Nanobody edits on adenosylcobinamide kinase: notes on reading an interface

The binder in these notes covered a mostly helical face of its target, adenosylcobinamide kinase from Berryella wangjianweii. Leucines, alanines and a tyrosine gave that face a greasy middle, and several aspartates gave it an acidic rim. The binder was a nanobody, a single antibody domain that reaches its target mainly through three loops, CDR1, CDR2 and CDR3.

Target sequence: MILVLGPRFSGKTTYLRSLGLPADAVADDAELLVAQTDEDGLNALMEYLAGMRVVAMGDIQRGVVPSSARERRQRDRAGRVQQHLAMRAERVVLMCCGIPLPLQEGPCA
Starting nanobody: QVQLQESGGGLVQAGGSLRLSCAASGSISSFKELGWYRQAPGKQRELVAAIRPFNRLEYANSVKGRFTISRDNAANTVYLQMNSLKPEDTAVYYCNVSRGFTSSSSNEYWGQGTQVTVSS

Here is the predicted structure of the unmutated complex.
Amino acid sequence: MILVLGPRFSGKTTYLRSLGLPADAVADDAELLVAQTDEDGLNALMEYLAGMRVVAMGDIQRGVVPSSARERRQRDRAGRVQQHLAMRAERVVLMCCGIPLPLQEGPCA
Amino acid sequence: QVQLQESGGGLVQAGGSLRLSCAASGSISSFKELGWYRQAPGKQRELVAAIRPFNRLEYANSVKGRFTISRDNAANTVYLQMNSLKPEDTAVYYCNVSRGFTSSSSNEYWGQGTQVTVSS
């Protein structure tokens, strides 16, 4: 699986379309699904995403600092999913200003 | 808050076809998972077919190549086309919709079930 990281409007969707893969091979905006998943479903979600050809995630660990325990737990869960996927990915790509930057050793912080 | 109504079940001879429909009382476009399950007498309920997030289709091995799941968001309906039916396909078929990977009852709804009987 290929993991594509970057904020909104970084060119992720355009890059994903350039890969020429079937739409059902790509999980775009996967962080939205993570946000809707409780702790009991998180392992199943991680296995589901890891089985896809490409997973794109944005707005995960570098947004506004959460002010509540619930928001901190949500951010922690999103971070765990990203970390799990990055460890299983054959390739990690960081999107910067519409430019894909392949990473060899892990995501750029 | 969403009601599901299955239809299209009945008695059919082996080798025949049926199309099950699951009409929702509201929009199904917000649901992340849509599926059909079945339960035969004395057996556990099992997955038959699902539309998973990002429109990935999943089928039980026993129905691959014979059954096709689909959705019509404009009609708020989920379908199961069943071809080349066998006596072992005899079961009550249940429609299920879910907003995500969660066990919360507010995010998951079940239909009442429709009987499918395949005679040899």
């Amino acid at each position: 699986m290929i993991l594509v990281l970057g904020p909104r409007f970084s060119g992720k969707t355009t890059y994903l379309r350039s890969l020429g893969l079937p739409a059902d091979a790509v999980a775009d905006d996967a962080e939205l699904l993570v946000a809707q998943t409780d702790e009991d479903g998180l392992n199943a979600l991680m296995e589901y995403l890891a089985g896809m050809r490409v997973v794109a995630m944005g707005d995960i660990q570098r947004g506004v600092v959460p002010s509540s325990a619930r928001e901190r737990r949500q951010r922690d869960r999103a971070g765990r999913v990203q970390q799990h996927l990055a460890m299983r990915a054959e390739r990690v790509v960081l999107m910067c200003c519409g430019i894909p930057l392949p990473l060899q050793e892990g995501p750029c912080a | 808050q969403v009601q599901l109504q299955e239809s299209g079940g009945g008695l059919v001879q082996a080798g025949g076809s049926l199309r099950l429909s699951c009409a929702a009382s509201g929009s199904i476009s917000s649901f992340k998972e849509l599926g059909w399950y079945r339960q035969a007498p004395g057996k556990q309920r099992e997955l038959v077919a699902a539309i998973r997030p990002f429109n990935r289709l999943e089928y039980a091995n026993s129905v691959k190549g014979r059954f096709t799941i689909s959705r019509d968001n404009a009609a708020n309906t989920v379908y199961l086309q069943m071809n080349s039916l066998k006596p072992e396909d005899t079961a009550v078929y249940y429609c299920n919709v879910s907003r995500g990977f969660t066990s919360s009852s507010s995010n998951e709804y079940w239909g009442q079930g429709t009987q499918v009987t395949v005679s040899s």

Residues are numbered sequentially along each chain. Every structure and every outcome below was computed, not measured, and any of them may be wrong.

In the starting model, CDR2 did much of the work. Binder R52 and P53 lay against target Y48, F54 sat among A27, A30, L33, L49 and M52, and R56 reached D24, Y48 and M52. From CDR3, F101 sat among L33, T37, G41, A44, L45 and Y48, while T102 hydrogen-bonded to D38. This was the first baseline, and each design below edited the best one so far.

The first design combined L34V in CDR1 with N55G and R56K in CDR2. L34 had no steady contact with the target, N55 only brushed D24, and R56 lay against D24, Y48 and M52. Predicted affinity was about the same, so the baseline stayed. K56 kept only the contact with Y48, and G55 still grazed D24. Lysine keeps arginine's positive charge, which may be why so little changed.

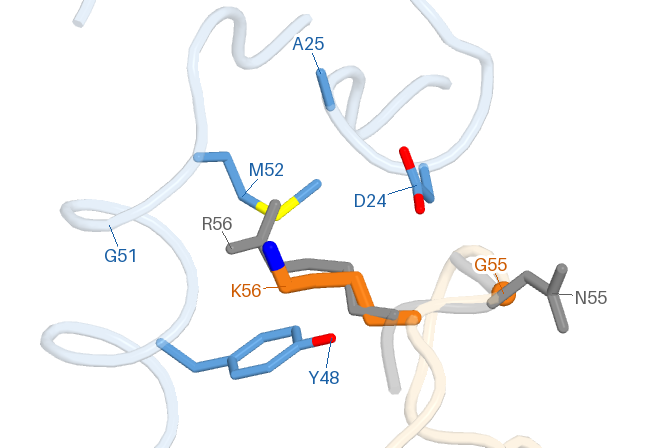
Close-up of R56K and N55G near target D24, Y48 and M52, with old side chains in gray, new ones in orange and target residues in blue. These views use one predicted model apiece and draw its polar contacts as dashes; the text counts only contacts that most of the models share.

The next design carried N55D, R56D, F101N and S103I. In the baseline, N55 was a light neighbor of D24, R56 held D24, Y48 and M52, F101 filled the greasy middle, and S103 had no steady contact. The design was expected to be a far weaker binder and was dropped. The model gave no trustworthy placement, so no new contacts can be read. Two new acids close to target D24 would be expected to repel it, though four edits changed together.

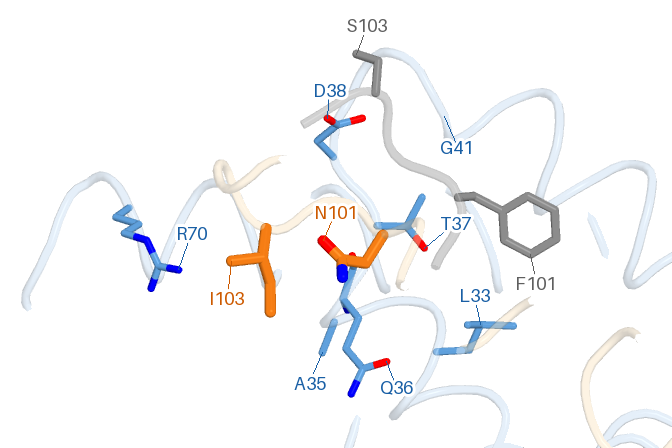
Close-up of F101N and S103I, laid onto the earlier pose, near target L33, T37, D38 and G41.

Next came K32A, P53L and N55G. K32 in CDR1 lightly touched target L33 and Q36, while P53 lay on L33 and Y48 and its backbone hydrogen-bonded to Y48. N55 again only grazed D24. Together the edits were expected to hurt badly, and the baseline stayed. No reliable pose came back, so the contacts cannot explain the drop. N55G had already appeared in a design that held level, which turns suspicion toward the other two edits without settling it.

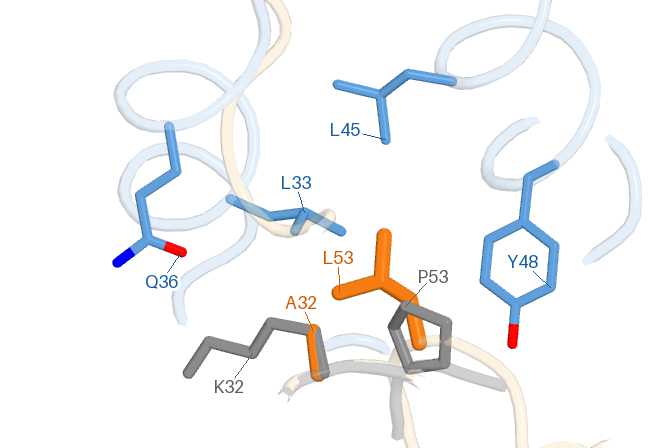
Close-up of P53L and K32A, laid onto the earlier pose, near target L33, Q36, L45 and Y48.

The following design joined F31V in CDR1 to G100P and S106D in CDR3. None of the three old residues had a steady contact with the target. It came out far ahead in the prediction and became the new baseline. V31 now lay on target L32, L33 and Q36, and its backbone hydrogen-bonded to Q36. P100 lightly touched L33 and Q36, D106 touched nothing, and the unedited R99 gained a side-chain hydrogen bond to the backbone of Q36. A small nonpolar valine plausibly suits the leucines, but the three edits were not separated.

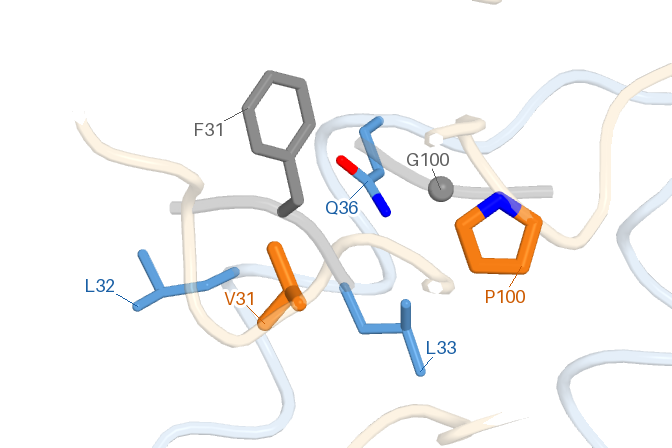
Close-up of F31V and G100P near target L32, L33 and Q36, with the old binder laid onto the new pose.

On this baseline, P53L, F54W and S104K were tried. P53 held L33 and Y48, F54 sat among A27, A30, L33 and M52, and S104 lightly touched D38. Predicted affinity was much lower, and the edits were not kept. L53 retained only Y48. W54 gained a side-chain hydrogen bond to the backbone of D28 and still met A27 and L33, but R52 lost its contact with Y48, and R56 lost Y48 and M52. The larger side chains at 53 and 54 may have pushed their neighbors aside.

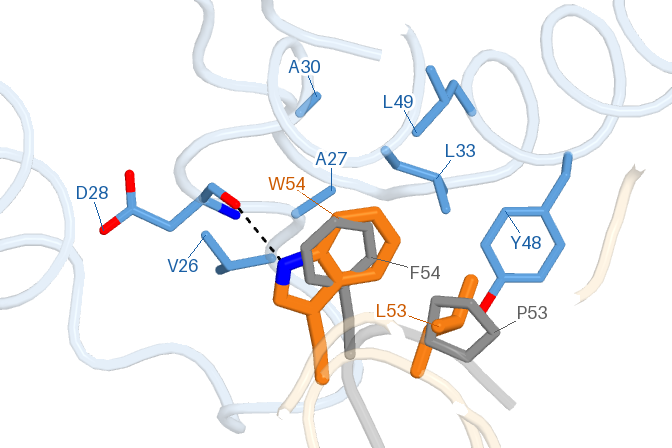
Close-up of F54W and P53L near target A27, D28, L33 and Y48.

Another design paired R52Y and F54Y with P100N. R52 lay on Y48, F54 occupied its greasy patch, and P100 grazed L33 and Q36. This one came out behind in the prediction, though not by a wide margin, and the baseline stood. Y52 still lay on Y48, and Y54 kept A27, L33 and M52. N100 lost its light touch, and V31 lost L32, L33 and its backbone hydrogen bond to Q36. The weakened CDR1 contact is the likeliest clue, though no single edit can be blamed for it.

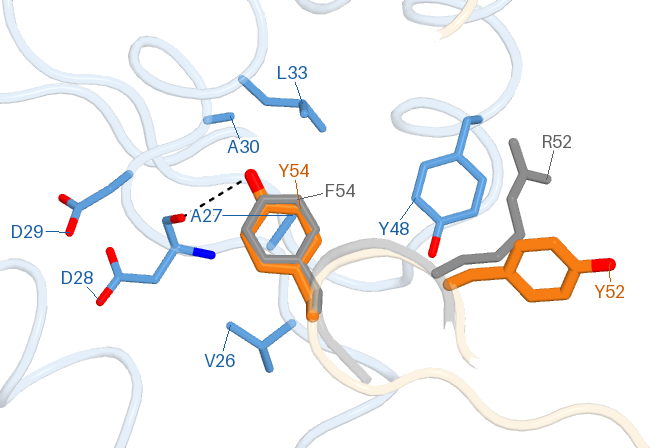
Close-up of F54Y and R52Y near target A27, D28, L33 and Y48.

Then came F54W, F101L, S103D and S104R. F54 and F101 both sat on nonpolar surface, and F101's backbone also hydrogen-bonded to T37. S103 hydrogen-bonded to D38 through its backbone and to D40 through its side chain, while S104 only brushed D38. The combination was expected to be a much weaker binder, and the baseline was unchanged. The model could not place it with confidence. An acid at 103, facing target D38 and D40, would probably be repelled.

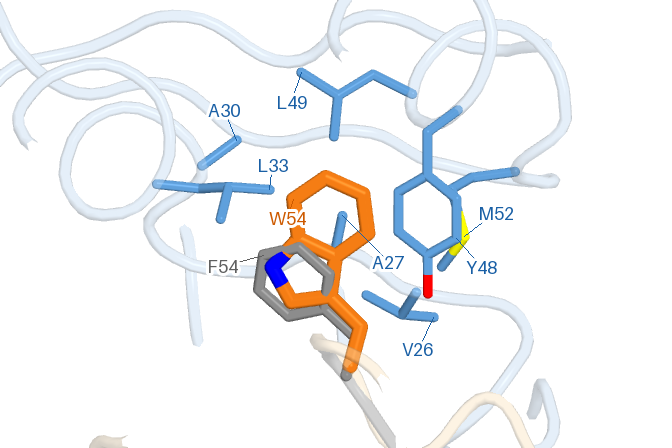
Close-up of F54W, laid onto the earlier pose, near target A27, A30, L33, L49 and M52.

S30I and L34V in CDR1 were next combined with F54Y and N55G in CDR2. S30 and L34 had no steady contacts, F54 lay on A27, A30, L33 and M52, and N55 grazed D24. Predicted affinity was higher, a plain gain, and all four edits entered the baseline. Y54 now lay on A27, D28 and M52, and its side chain hydrogen-bonded to the backbone of D28. G55 still grazed D24, while I30 and V34 stayed clear of the target. Tyrosine keeps the aromatic ring and adds a polar hydroxyl, which may suit this edge, but F54Y had also been part of a weaker-ranked design.

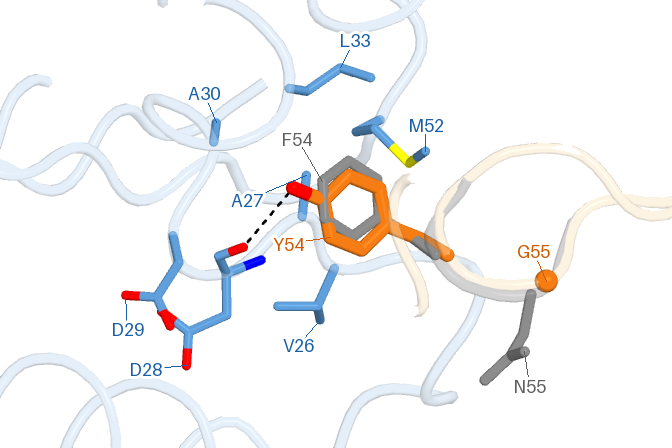
Close-up of F54Y and N55G near target D24, A27, D28 and M52.

The next edits were V31Y, Y54K and F101Y. V31 lay on L32 and L33 with its backbone hydrogen bond to Q36, Y54 held the A27 and D28 edge, and F101 sat among L33, G41, A44, L45 and Y48. Together they were expected to hurt severely, so the baseline held. The pose was too uncertain to read. At 101, tyrosine would bring a polar hydroxyl to a largely nonpolar site, one possible cause among three.

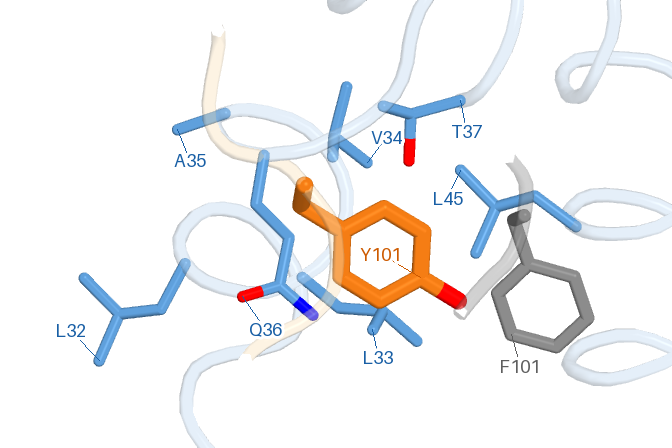
Close-up of F101Y, laid onto the earlier pose, near target L33, Q36, T37 and L45.

R52Y, R56Y, R99L and S103T followed. R52 lay on Y48, and R56 touched Y48 and M52 while its side chain hydrogen-bonded to the backbone of D24. R99 did the same with the backbone of Q36, and S103 bonded to D38 and D40. The design fell far behind in the prediction and was set aside. No dependable contacts emerged. It removed three positive charges from a binder facing an acidic rim, a reasonable suspect.

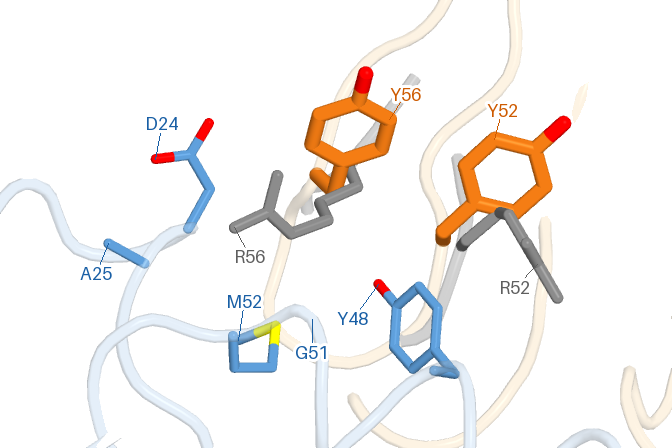
Close-up of R56Y and R52Y near target D24, Y48 and M52.

Another design took K32P, P53I, Y54F and P100G. K32 and P100 made only light contacts around Q36, P53 held L33 and Y48, and Y54 held A27, D28 and M52. It was expected to bind much more weakly, and nothing was carried forward. Its placement was unreliable. F54 would lose the hydroxyl that tyrosine offers, but phenylalanine had served in the earlier baseline, so that loss alone seems unlikely to account for so large a drop.

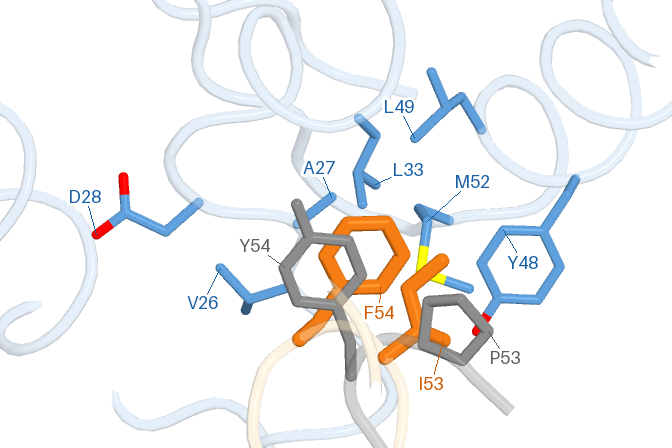
Close-up of Y54F and P53I near target A27, D28, L33, Y48 and M52.

R52F, Y54D, F101M and S104I came next. They replaced the arginine on Y48, the tyrosine at D28, the phenylalanine in the greasy middle and a serine that grazed D38. Predicted affinity dropped sharply, leaving the baseline in place. Again no credible pose was available. An aspartate at 54, close to target D28, would tend to be repelled, but the other edits could have contributed.

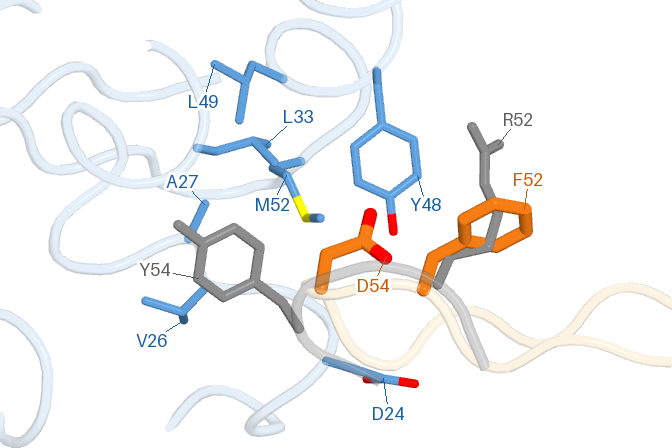
Close-up of Y54D and R52F, laid onto the earlier pose, near target A27, L33, Y48 and M52.

The next design held R52F, P100S and T102R. R52 lay on Y48, P100 grazed L33 and Q36, and T102 hydrogen-bonded to D38. It was expected to be a far weaker binder, and the baseline stayed. F52 still met Y48, and Y54 gained L33, but R102 lost the bond to D38 and merely brushed G41 and A44. V31 and R99 lost their hydrogen bonds to Q36, and R56 lost its bond to D24. Arginine is much larger than threonine and may have disturbed the fit.

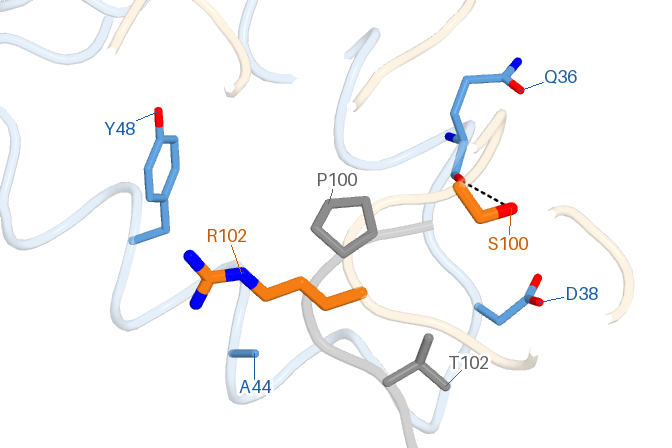
Close-up of T102R and P100S near target Q36, D38, A44 and Y48, with the old binder laid onto the new pose.

R52Q, R56N and R99Q then replaced the three arginines that touched Y48, D24 and Q36. This design also came out far behind in the prediction and was not kept. Yet many contacts survived: Q52 lay on Y48, N56 bonded to Y48 and to the backbone of D24, and Q99 kept both its packing and its hydrogen bond at Q36. V31 lost its backbone bond to Q36. Since the polar contacts largely remained, the loss of positive charge near the aspartates is a plausible reason.

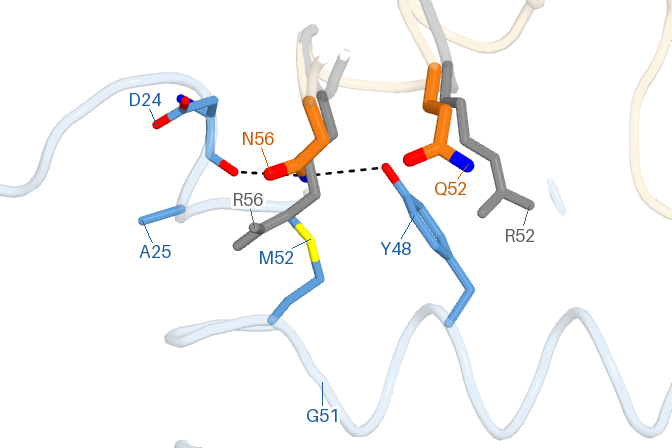
Close-up of R56N and R52Q near target D24, Y48 and M52.

P53T, R99D, F101W and S103N were combined next. P53 held L33 and Y48, R99 held Q36, F101 filled the nonpolar middle, and S103 bonded to D38 and D40. The set was expected to hurt a great deal, and the baseline did not move. The model offered no firm pose. R99D swaps a positive charge for a negative one on a surface rich in aspartates, which probably did not help.

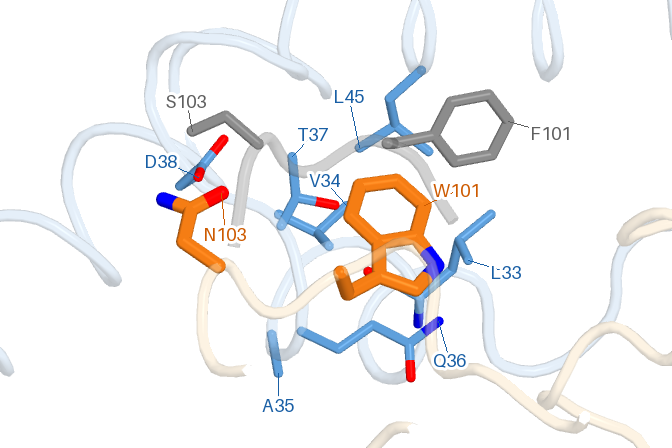
Close-up of F101W and S103N, laid onto the earlier pose, near target L33, Q36, T37, D38 and L45.

Y54S, R56N and R99Y altered the tyrosine on A27, D28 and M52, the arginine at D24, and the arginine at Q36. Predicted affinity was again much lower, so the edits were discarded. Their contacts could not be resolved. Serine is too small to replace tyrosine's aromatic surface, a likely but unproven part of the loss.

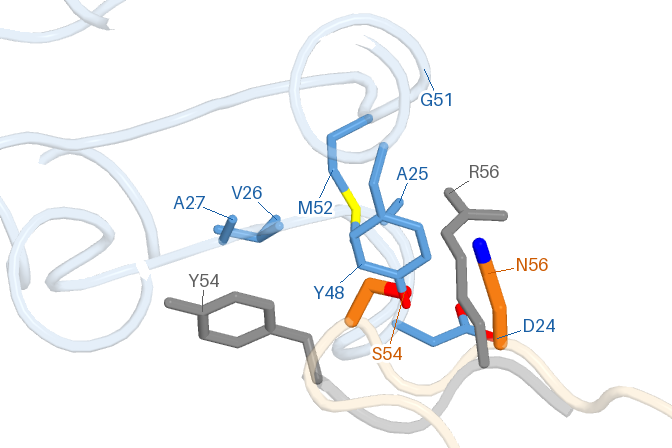
Close-up of Y54S and R56N, laid onto the earlier pose, near target D24, A27, Y48 and M52.

Next were R52N, Y54M, R56S and F101Y, touching Y48, the A27 and D28 edge, D24 and the greasy middle in turn. The prediction put this design far behind the baseline, which remained. With no believable placement, only the chemistry can be discussed: two positive charges were gone from the acidic side, which may have mattered.

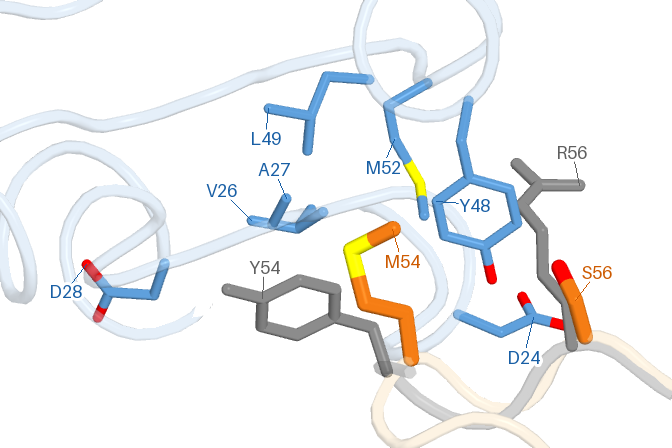
Close-up of Y54M and R56S, laid onto the earlier pose, near target D24, A27, D28, Y48 and M52.

V31F, Y54L, R56Y and P100S came together. V31 lay on L32 and L33, Y54 on A27, D28 and M52, and R56 on D24, Y48 and M52, while P100 made only light contact. The design was expected to be a much weaker binder and was rejected. Its pose was not reliable. Phenylalanine is bulkier than valine and may not fit at 31, but the edits cannot be separated.

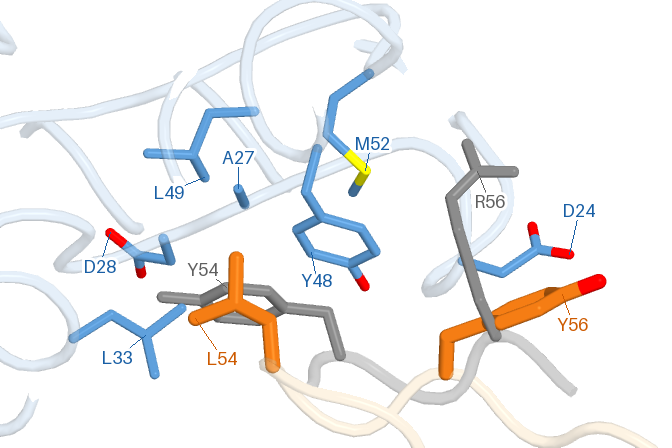
Close-up of Y54L and R56Y near target D24, A27, D28, Y48 and M52.

R99K, F101L and S103N looked mild on paper. R99 held Q36, F101 sat among L33, G41, A44, L45 and Y48, and S103 bonded to D38 and D40. Even so, predicted affinity was far lower, and the baseline was kept. No secure contacts could be read. Leucine is nonpolar but lacks phenylalanine's aromatic ring, which may be part of the reason.

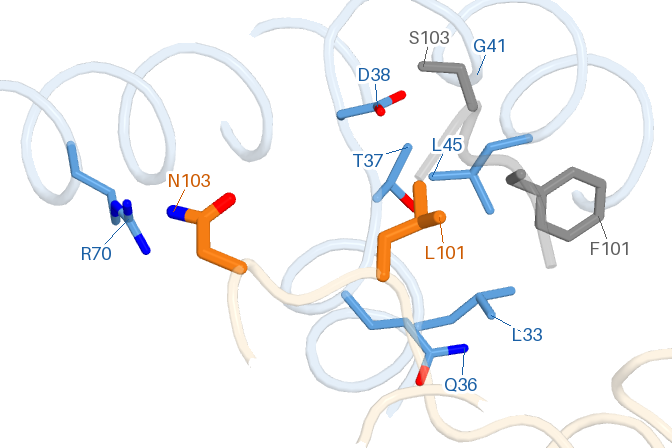
Close-up of F101L and S103N, laid onto the earlier pose, near target L33, T37, D38, G41 and L45.

The best design overall was therefore the one that added S30I, L34V, F54Y and N55G to F31V, G100P and S106D. It was predicted to bind far more strongly than the start, though confidence in its modeled interface was only moderate.

Best design: QVQLQESGGGLVQAGGSLRLSCAASGSISIVKEVGWYRQAPGKQRELVAAIRPYGRLEYANSVKGRFTISRDNAANTVYLQMNSLKPEDTAVYYCNVSRPFTSSSDNEYWGQGTQVTVSS

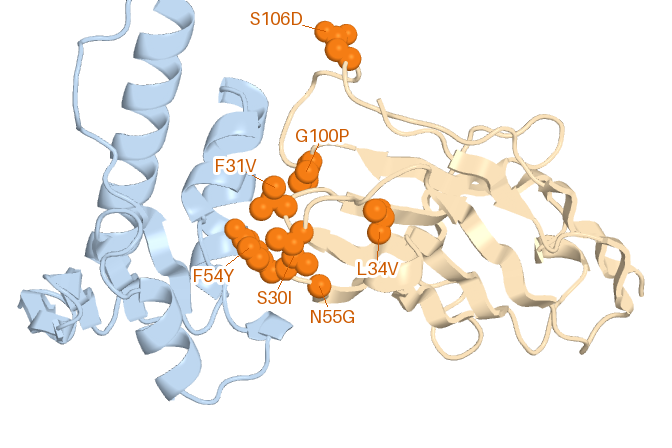
The whole final complex, with the target in pale blue, the binder in pale orange and the side chains that differ from the start as orange spheres.

What does this target want from a binder? The predictions favor a nonpolar aromatic at 101, set among target L33, A44, L45 and Y48. Phenylalanine stayed in every baseline, and designs with leucine, methionine, tyrosine, tryptophan or asparagine there all fell far behind, always with other edits present. At 54 they favor an aromatic ring, with tyrosine able to reach D28 as well. Tryptophan appeared only in much weaker designs, as did lysine, aspartate, serine, methionine and leucine. At 31 they favor small, nonpolar valine beside L32 and L33 over phenylalanine or tyrosine.

Around the aspartates, the predictions favor positive charge. Arginine is the safest choice at 52, 56 and 99, although lysine at 56 was part of a design that held level. P53, T102 and S103 are best left alone, since no design that changed them was predicted to improve. Proline at 100 came in with a large gain, but its own share is unknown. The things to avoid are new acids facing D24, D28, D38 or D40, the loss of several arginines at once, and bulky replacements where a small residue already fits. Most edits were tested in groups, so these are working preferences, not proven rules.